Q: The target is cytokinin riboside 5'-monophosphate phosphoribohydrolase from Alphaproteobacteria.

Target sequence: MKISNVCVYCGSSNGNEPAYVEAGQEFGRILARSGVGLVYGGGGVGVMGAIARSVMAEGGRVTGIIPDFLSTKEVQLKEVTELIVTDSMHTRKWTMFERSDAFVALPGGVGTLEEVIEMMTWAQLGRHKCPIVFLNLNGFWDPLIALLDHMIKSGFARSNIRSIYSVVDKVGDILPRIEAAI

Starting minibinder: REMTPEEDREFMERVLEKSVGANPEFARDFVEYYKKHGTPRRKELAAAWLRENGFDDLAEELSQ

This is the structural model for those sequences.
Amino acid sequence: MKISNVCVYCGSSNGNEPAYVEAGQEFGRILARSGVGLVYGGGGVGVMGAIARSVMAEGGRVTGIIPDFLSTKEVQLKEVTELIVTDSMHTRKWTMFERSDAFVALPGGVGTLEEVIEMMTWAQLGRHKCPIVFLNLNGFWDPLIALLDHMIKSGFARSNIRSIYSVVDKVGDILPRIEAAI
Amino acid sequence: REMTPEEDREFMERVLEKSVGANPEFARDFVEYYKKHGTPRRKELAAAWLRENGFDDLAEELSQ
């Protein structure tokens, strides 16, 4: 099956190095040039805004999904191809799942982590088998990978959790990894 | 923008194939979500898919 859309979780700030924003911009160009749509949280700042603007600048498709209670309180990127306003965080997460064939975590904060961990939990519960890919840019996700390994070693997670996600070090490897996983 | 009827049908088919089609154990959770949050059109489409794929009891439940 051809990938139609990829959901990206990423930071609402720029981070402390230009590499984070630059990775978002590069992935946005890759998505657009590959004919793959971006599904994301609808924000207009940080890495989040950077990837969305990059996709649109290349003529790609962007679907922003924001819950109604935040639609007037957050900086939104109103120029996106499609803006979906949902009636709750629960329906927002379902809508992001419904619209997407794979999930990608770029560098980000606790909100990014919460979103990607929830998709991993959904996969463990059997709700989906969609690829989940971490961009481990300059080792950004190494502490999370170490924590997951520690949870397995400590008996709180089964080692099969490693089969739920993939890790790539380079932006250019994200889509090939998704395509290899189907 | 609203999907056309054909776009809605194709969308629901893709959602069901990647969820319930990939993992039949998810069928109950799927139905509970769509009972509460699905539009009448999308519930009708999901019920048709469920009947075609051997989930007749859940399809009937979703049609109610």

A: All structures and binding effects here are model predictions, and experiments might show something different.

Q: What does V15F+F26M do? The binder's Val15, in its first helix, rests on target Glu98, and Phe26, in its second, lies against target Trp94 and Arg127.

A: The predicted effect is strongly positive, and this becomes the parent sequence. The binder shifts, with Phe15 covering target Trp94, Phe97 and Glu98, and Met26 lying along target Leu125, Gly126 and Arg127. Binder Lys18 gains a salt bridge to target Asp101, while binder Phe30 reaches target Phe97 and Arg127. Fuller packing on the aromatic patch probably helps, though this variant cannot separate the substitutions.

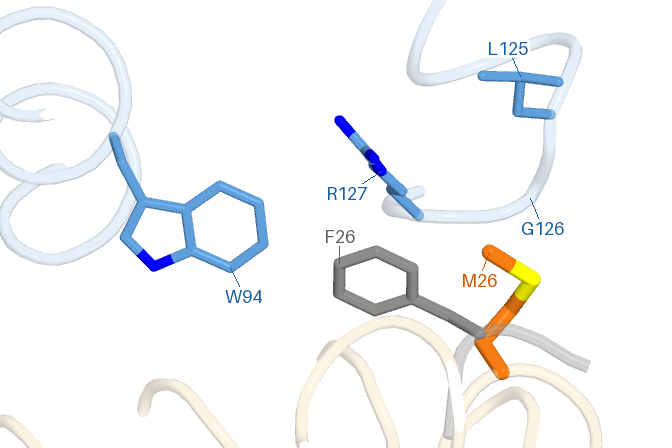
F26M beside target Trp94, Leu125, Gly126 and Arg127, with the old side chain gray, the new one orange and target residues blue. Dashes in these pictures mark polar contacts in a single prediction; the text follows the consensus of the predictions, so the two can differ.

Q: In S19A+D29M, binder Ser19 only grazes target Arg127, while Asp29 forms a salt bridge with it. What happens?

A: The predicted effect is strongly negative, with no reliable binding pose. Methionine cannot pair with arginine's charge, a plausible cost, but S19A may also contribute.

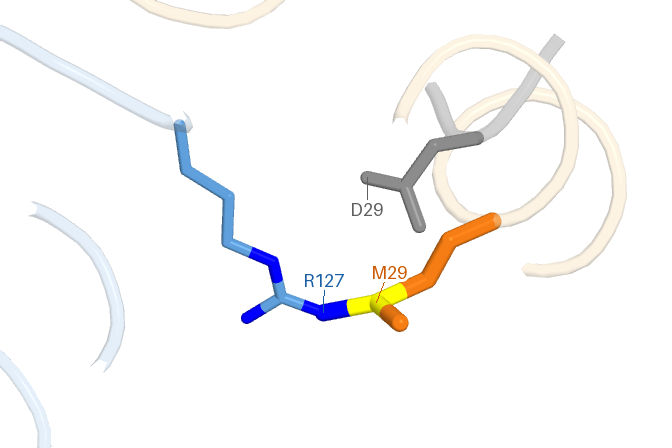
D29M with target Arg127.

Q: And L16A+F30L? Binder Leu16 has no lasting target contact, and Phe30 sits against target Trp94, Phe97 and Arg127.

A: This pair has a large negative predicted effect and leaves the binder's placement uncertain. Leucine may fill the aromatic patch less well than a flat ring, or losing Leu16 may weaken the binder's own fold.

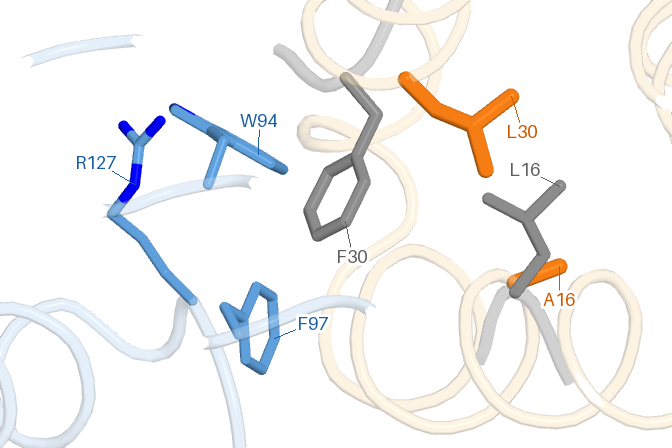
L16A+F30L with target Trp94, Phe97 and Arg127.

Q: Asn23, in the loop between the binder's first two helices, hydrogen-bonds to the backbone of target Gly126. How does N23T fare?

A: Even alone, its predicted effect is strongly negative, and no convincing pose emerges. The shorter, branched threonine probably cannot make the same bond, or suits the turn poorly.

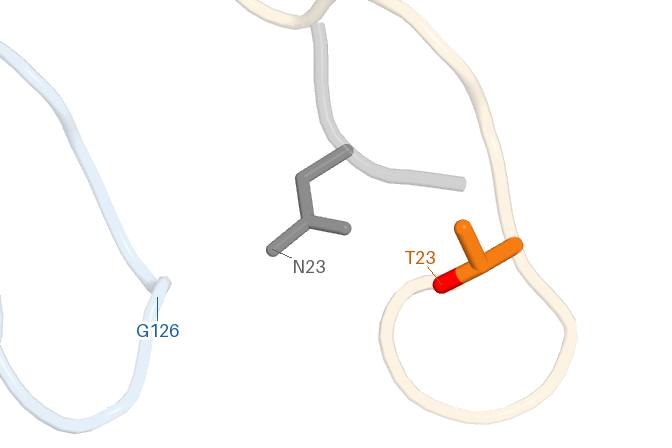
N23T near target Gly126, overlaid on the parent's pose.

Q: F15L+M26Q changes the binder's ring on target Trp94, Phe97 and Glu98, and its methionine along target Leu125 to Arg127. What follows?

A: A sharply negative effect is predicted, without a dependable pose. Leucine offers less flat surface and glutamine is more polar than methionine, so either could loosen the packing.

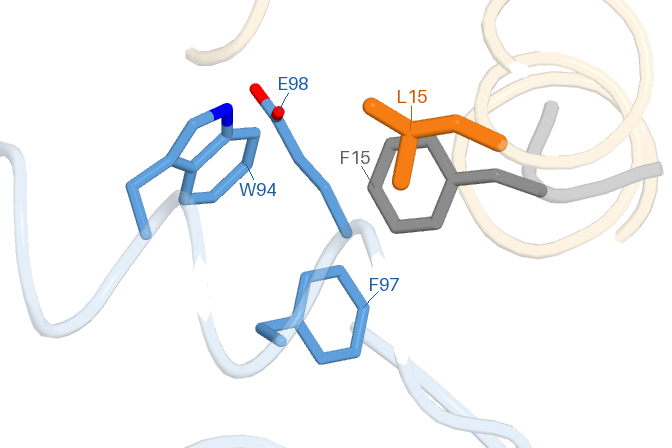
F15L with target Trp94, Phe97 and Glu98.

Q: What about F30H+Y33I? Binder Phe30 touches target Trp94, Phe97 and Arg127, and Tyr33, a helical turn later, touches target His90 and Trp94.

A: The prediction is a strongly negative effect, with no clear docking position. Both rings normally meet the target's tryptophan, and a polar histidine and a shorter isoleucine may cover it poorly. Their separate costs are unknown.

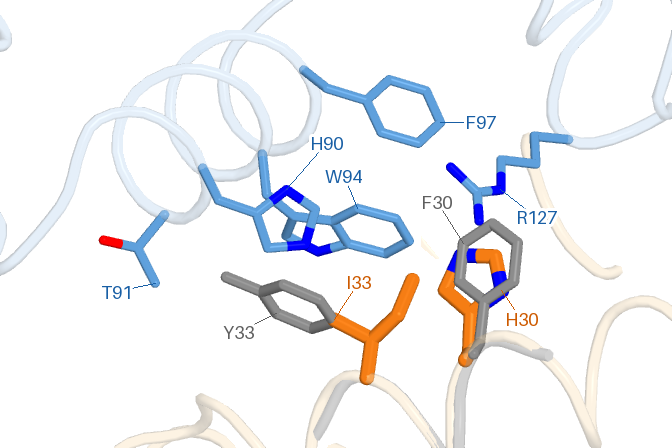
F30H+Y33I near target His90, Thr91, Trp94, Phe97 and Arg127, overlaid on the parent's pose.

Q: F15Y+F30D alters the binder phenylalanines that share target Trp94 and Phe97. How does it compare?

A: Here the predicted effect is heavily negative, and the pose is unresolved. Burying aspartate's charge against aromatic rings is likely costly, so this says little about tyrosine's extra hydroxyl.

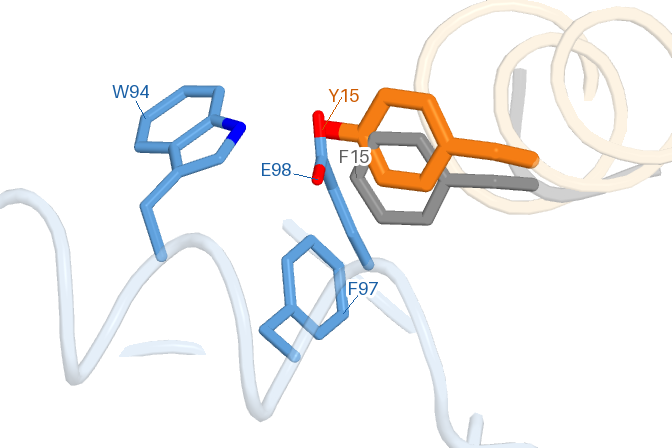
F15Y with target Trp94, Phe97 and Glu98.

Q: Met12, in the binder's first helix, just brushes target Glu98. What does M12Y do?

A: Its predicted effect is roughly neutral, so the parent sequence stays. Tyr12 settles against Glu98, but binder Arg14 loses its salt bridge to target Asp101. The gain and loss may cancel.

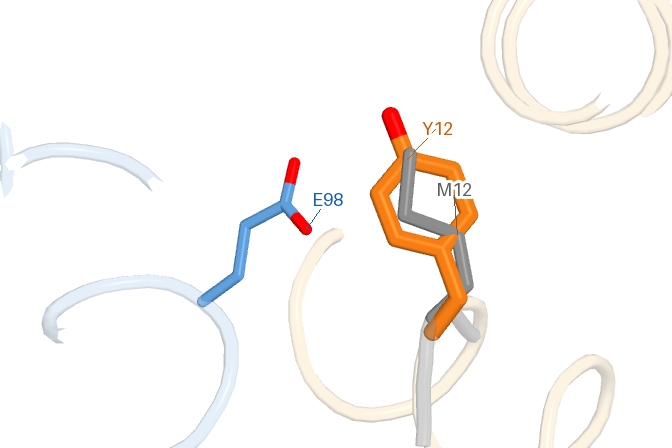
M12Y with target Glu98.

Q: F15V restores the binder's original valine where the ring meets target Trp94, Phe97 and Glu98. What is the result?

A: The predicted effect is negative, and by a wide margin. Val15 reaches only Glu98 and the binder shifts, separating its Lys18 from target Asp101 and its Met26 from target Leu125. This isolates the value of Phe15 alongside Met26: the ring appears to set a pose that supports other contacts.

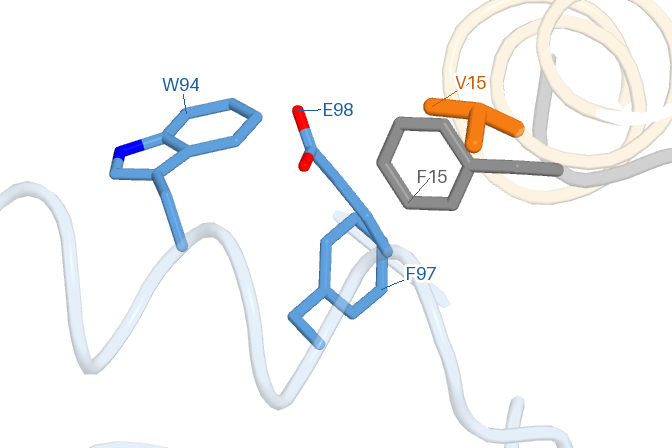
F15V with target Trp94, Phe97 and Glu98.

Q: F30E+Y33N replaces the binder's second-helix rings on either side of target Trp94. How does that go?

A: A large negative effect is predicted, and the binder finds no trustworthy placement. Charged glutamate and small, polar asparagine are probably poor partners for a broad aromatic surface, although either could be responsible.

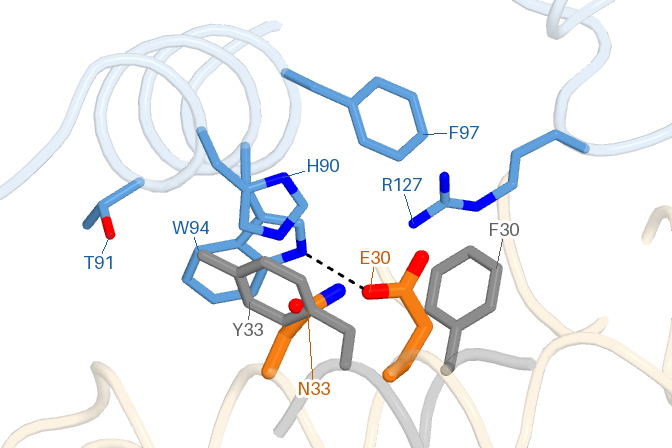
F30E+Y33N with target His90, Thr91, Trp94, Phe97 and Arg127.

Q: In R1Q+K18L, binder Arg1 skims target Thr81 and Glu82. Lys18 bonds to the backbone of target Ser100 and pairs with Asp101. What changes?

A: The predicted effect is strongly negative, leaving no credible pose. Leucine's side chain can make neither of lysine's polar interactions, which seems the likelier cause, though R1Q is not ruled out.

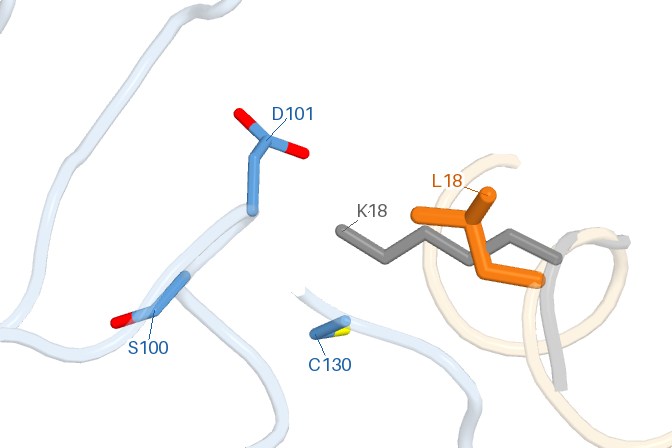
K18L near target Ser100, Asp101 and Cys130, overlaid on the parent's pose.

Q: And F15M+K18W, changing both the binder's ring on the aromatic patch and its lysine at target Ser100 and Asp101?

A: Together they have a markedly negative predicted effect, with the pose undetermined. Methionine lacks the flat face, and bulky tryptophan lacks the positive charge, so both anchors may suffer.

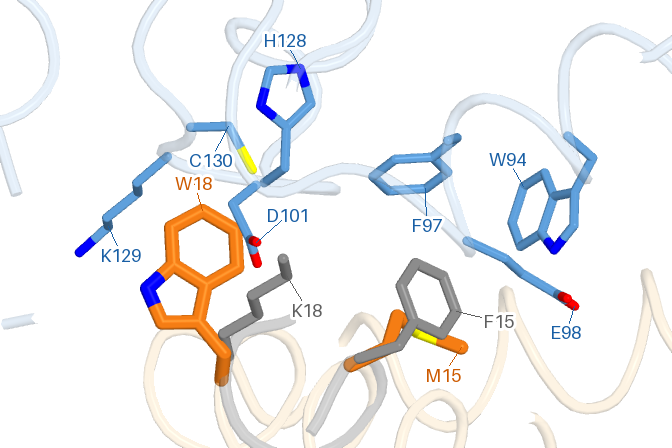
F15M+K18W near target Trp94, Phe97, Glu98 and Asp101, overlaid on the parent's pose.

Q: What comes of M26E+H37E? Binder Met26 follows the target's Leu125 to Arg127 stretch, and His37, late in the second helix, touches target His90 and Thr91.

A: The effect is predicted to be strongly negative, with no settled pose. Despite Arg127 nearby, glutamate may suit a packing role poorly, and either new charge could be costly to bury.

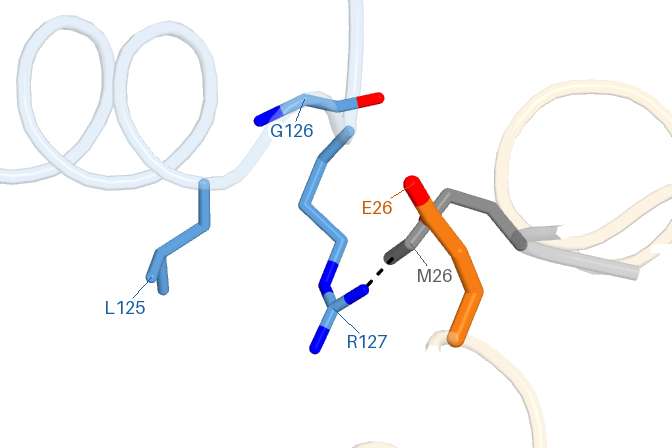
M26E with target Leu125, Gly126 and Arg127.

Q: Phe11, in the binder's first helix, lies against target Asn5 in the parent sequence. What does F11A do?

A: The predicted effect is positive, and this variant becomes the parent sequence. Ala11 makes no lasting target contact, binder Met12 settles onto target Glu98, and binder Arg14 loses its salt bridge to target Asp101. Removing the ring may ease crowding, but the contacts do not clearly explain the gain.

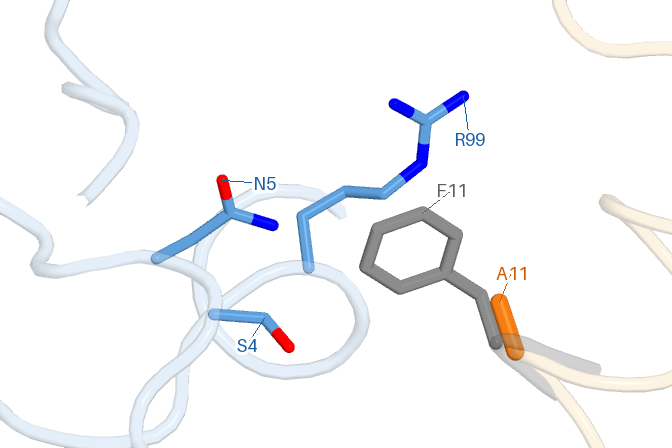
F11A with target Ser4, Asn5 and Arg99.

Q: How about H37Y, where the binder's histidine meets target His90 and Thr91?

A: Essentially no change is predicted, and the parent sequence is kept. Tyr37 touches the same residues, while binder Met12 leaves target Glu98. This site seems to accept either ring.

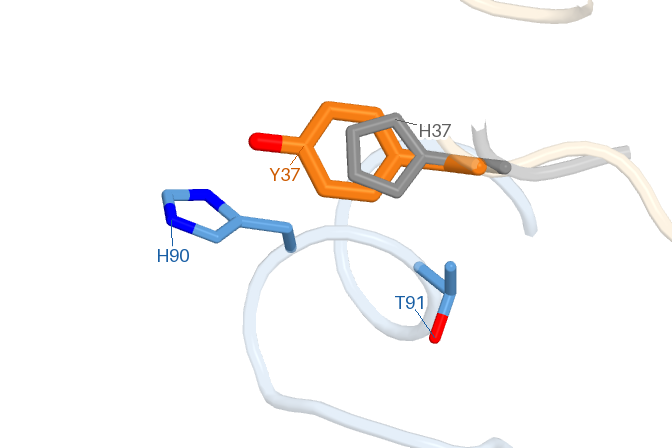
H37Y with target His90 and Thr91.

Q: Which design comes out best?

A: The one carrying F11A+V15F+F26M, with a confidently modelled interface and a strongly positive predicted effect relative to the start.

Final sequence: REMTPEEDREAMERFLEKSVGANPEMARDFVEYYKKHGTPRRKELAAAWLRENGFDDLAEELSQ

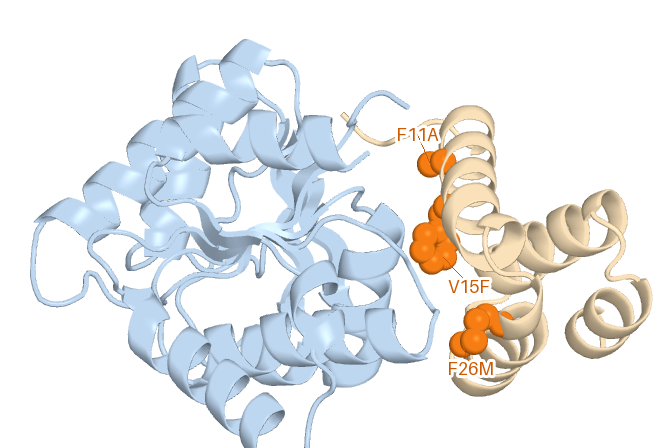
The final complex, with the target pale blue, the binder pale orange and side chains that differ from the start as orange spheres.

Q: What does this target want from a binder?

A: The predictions favor aromatic cover for the target's Trp94 and Phe97 patch, supplied by binder Phe15, Phe30 and Tyr33, with Met26 along the target's Leu125 to Arg127 loop. Around that core they favor matched polar contacts from binder to target: Lys18 to Ser100 and Asp101, Asn23 to Gly126, and Asp29 to Arg127. Binder Tyr34 and Arg42 also engage target Glu98, though neither is varied.

The evidence is clearest for Phe15, Asn23 and alanine over phenylalanine at binder position 11, since each is tested alone. Positions 12 and 37 tolerate tyrosine without predicted gain. The predictions disfavor valine at 15 and threonine at 23 and, less certainly because the substitutions come in pairs, smaller or charged side chains on the aromatic patch and loss of the charges at 18 and 29.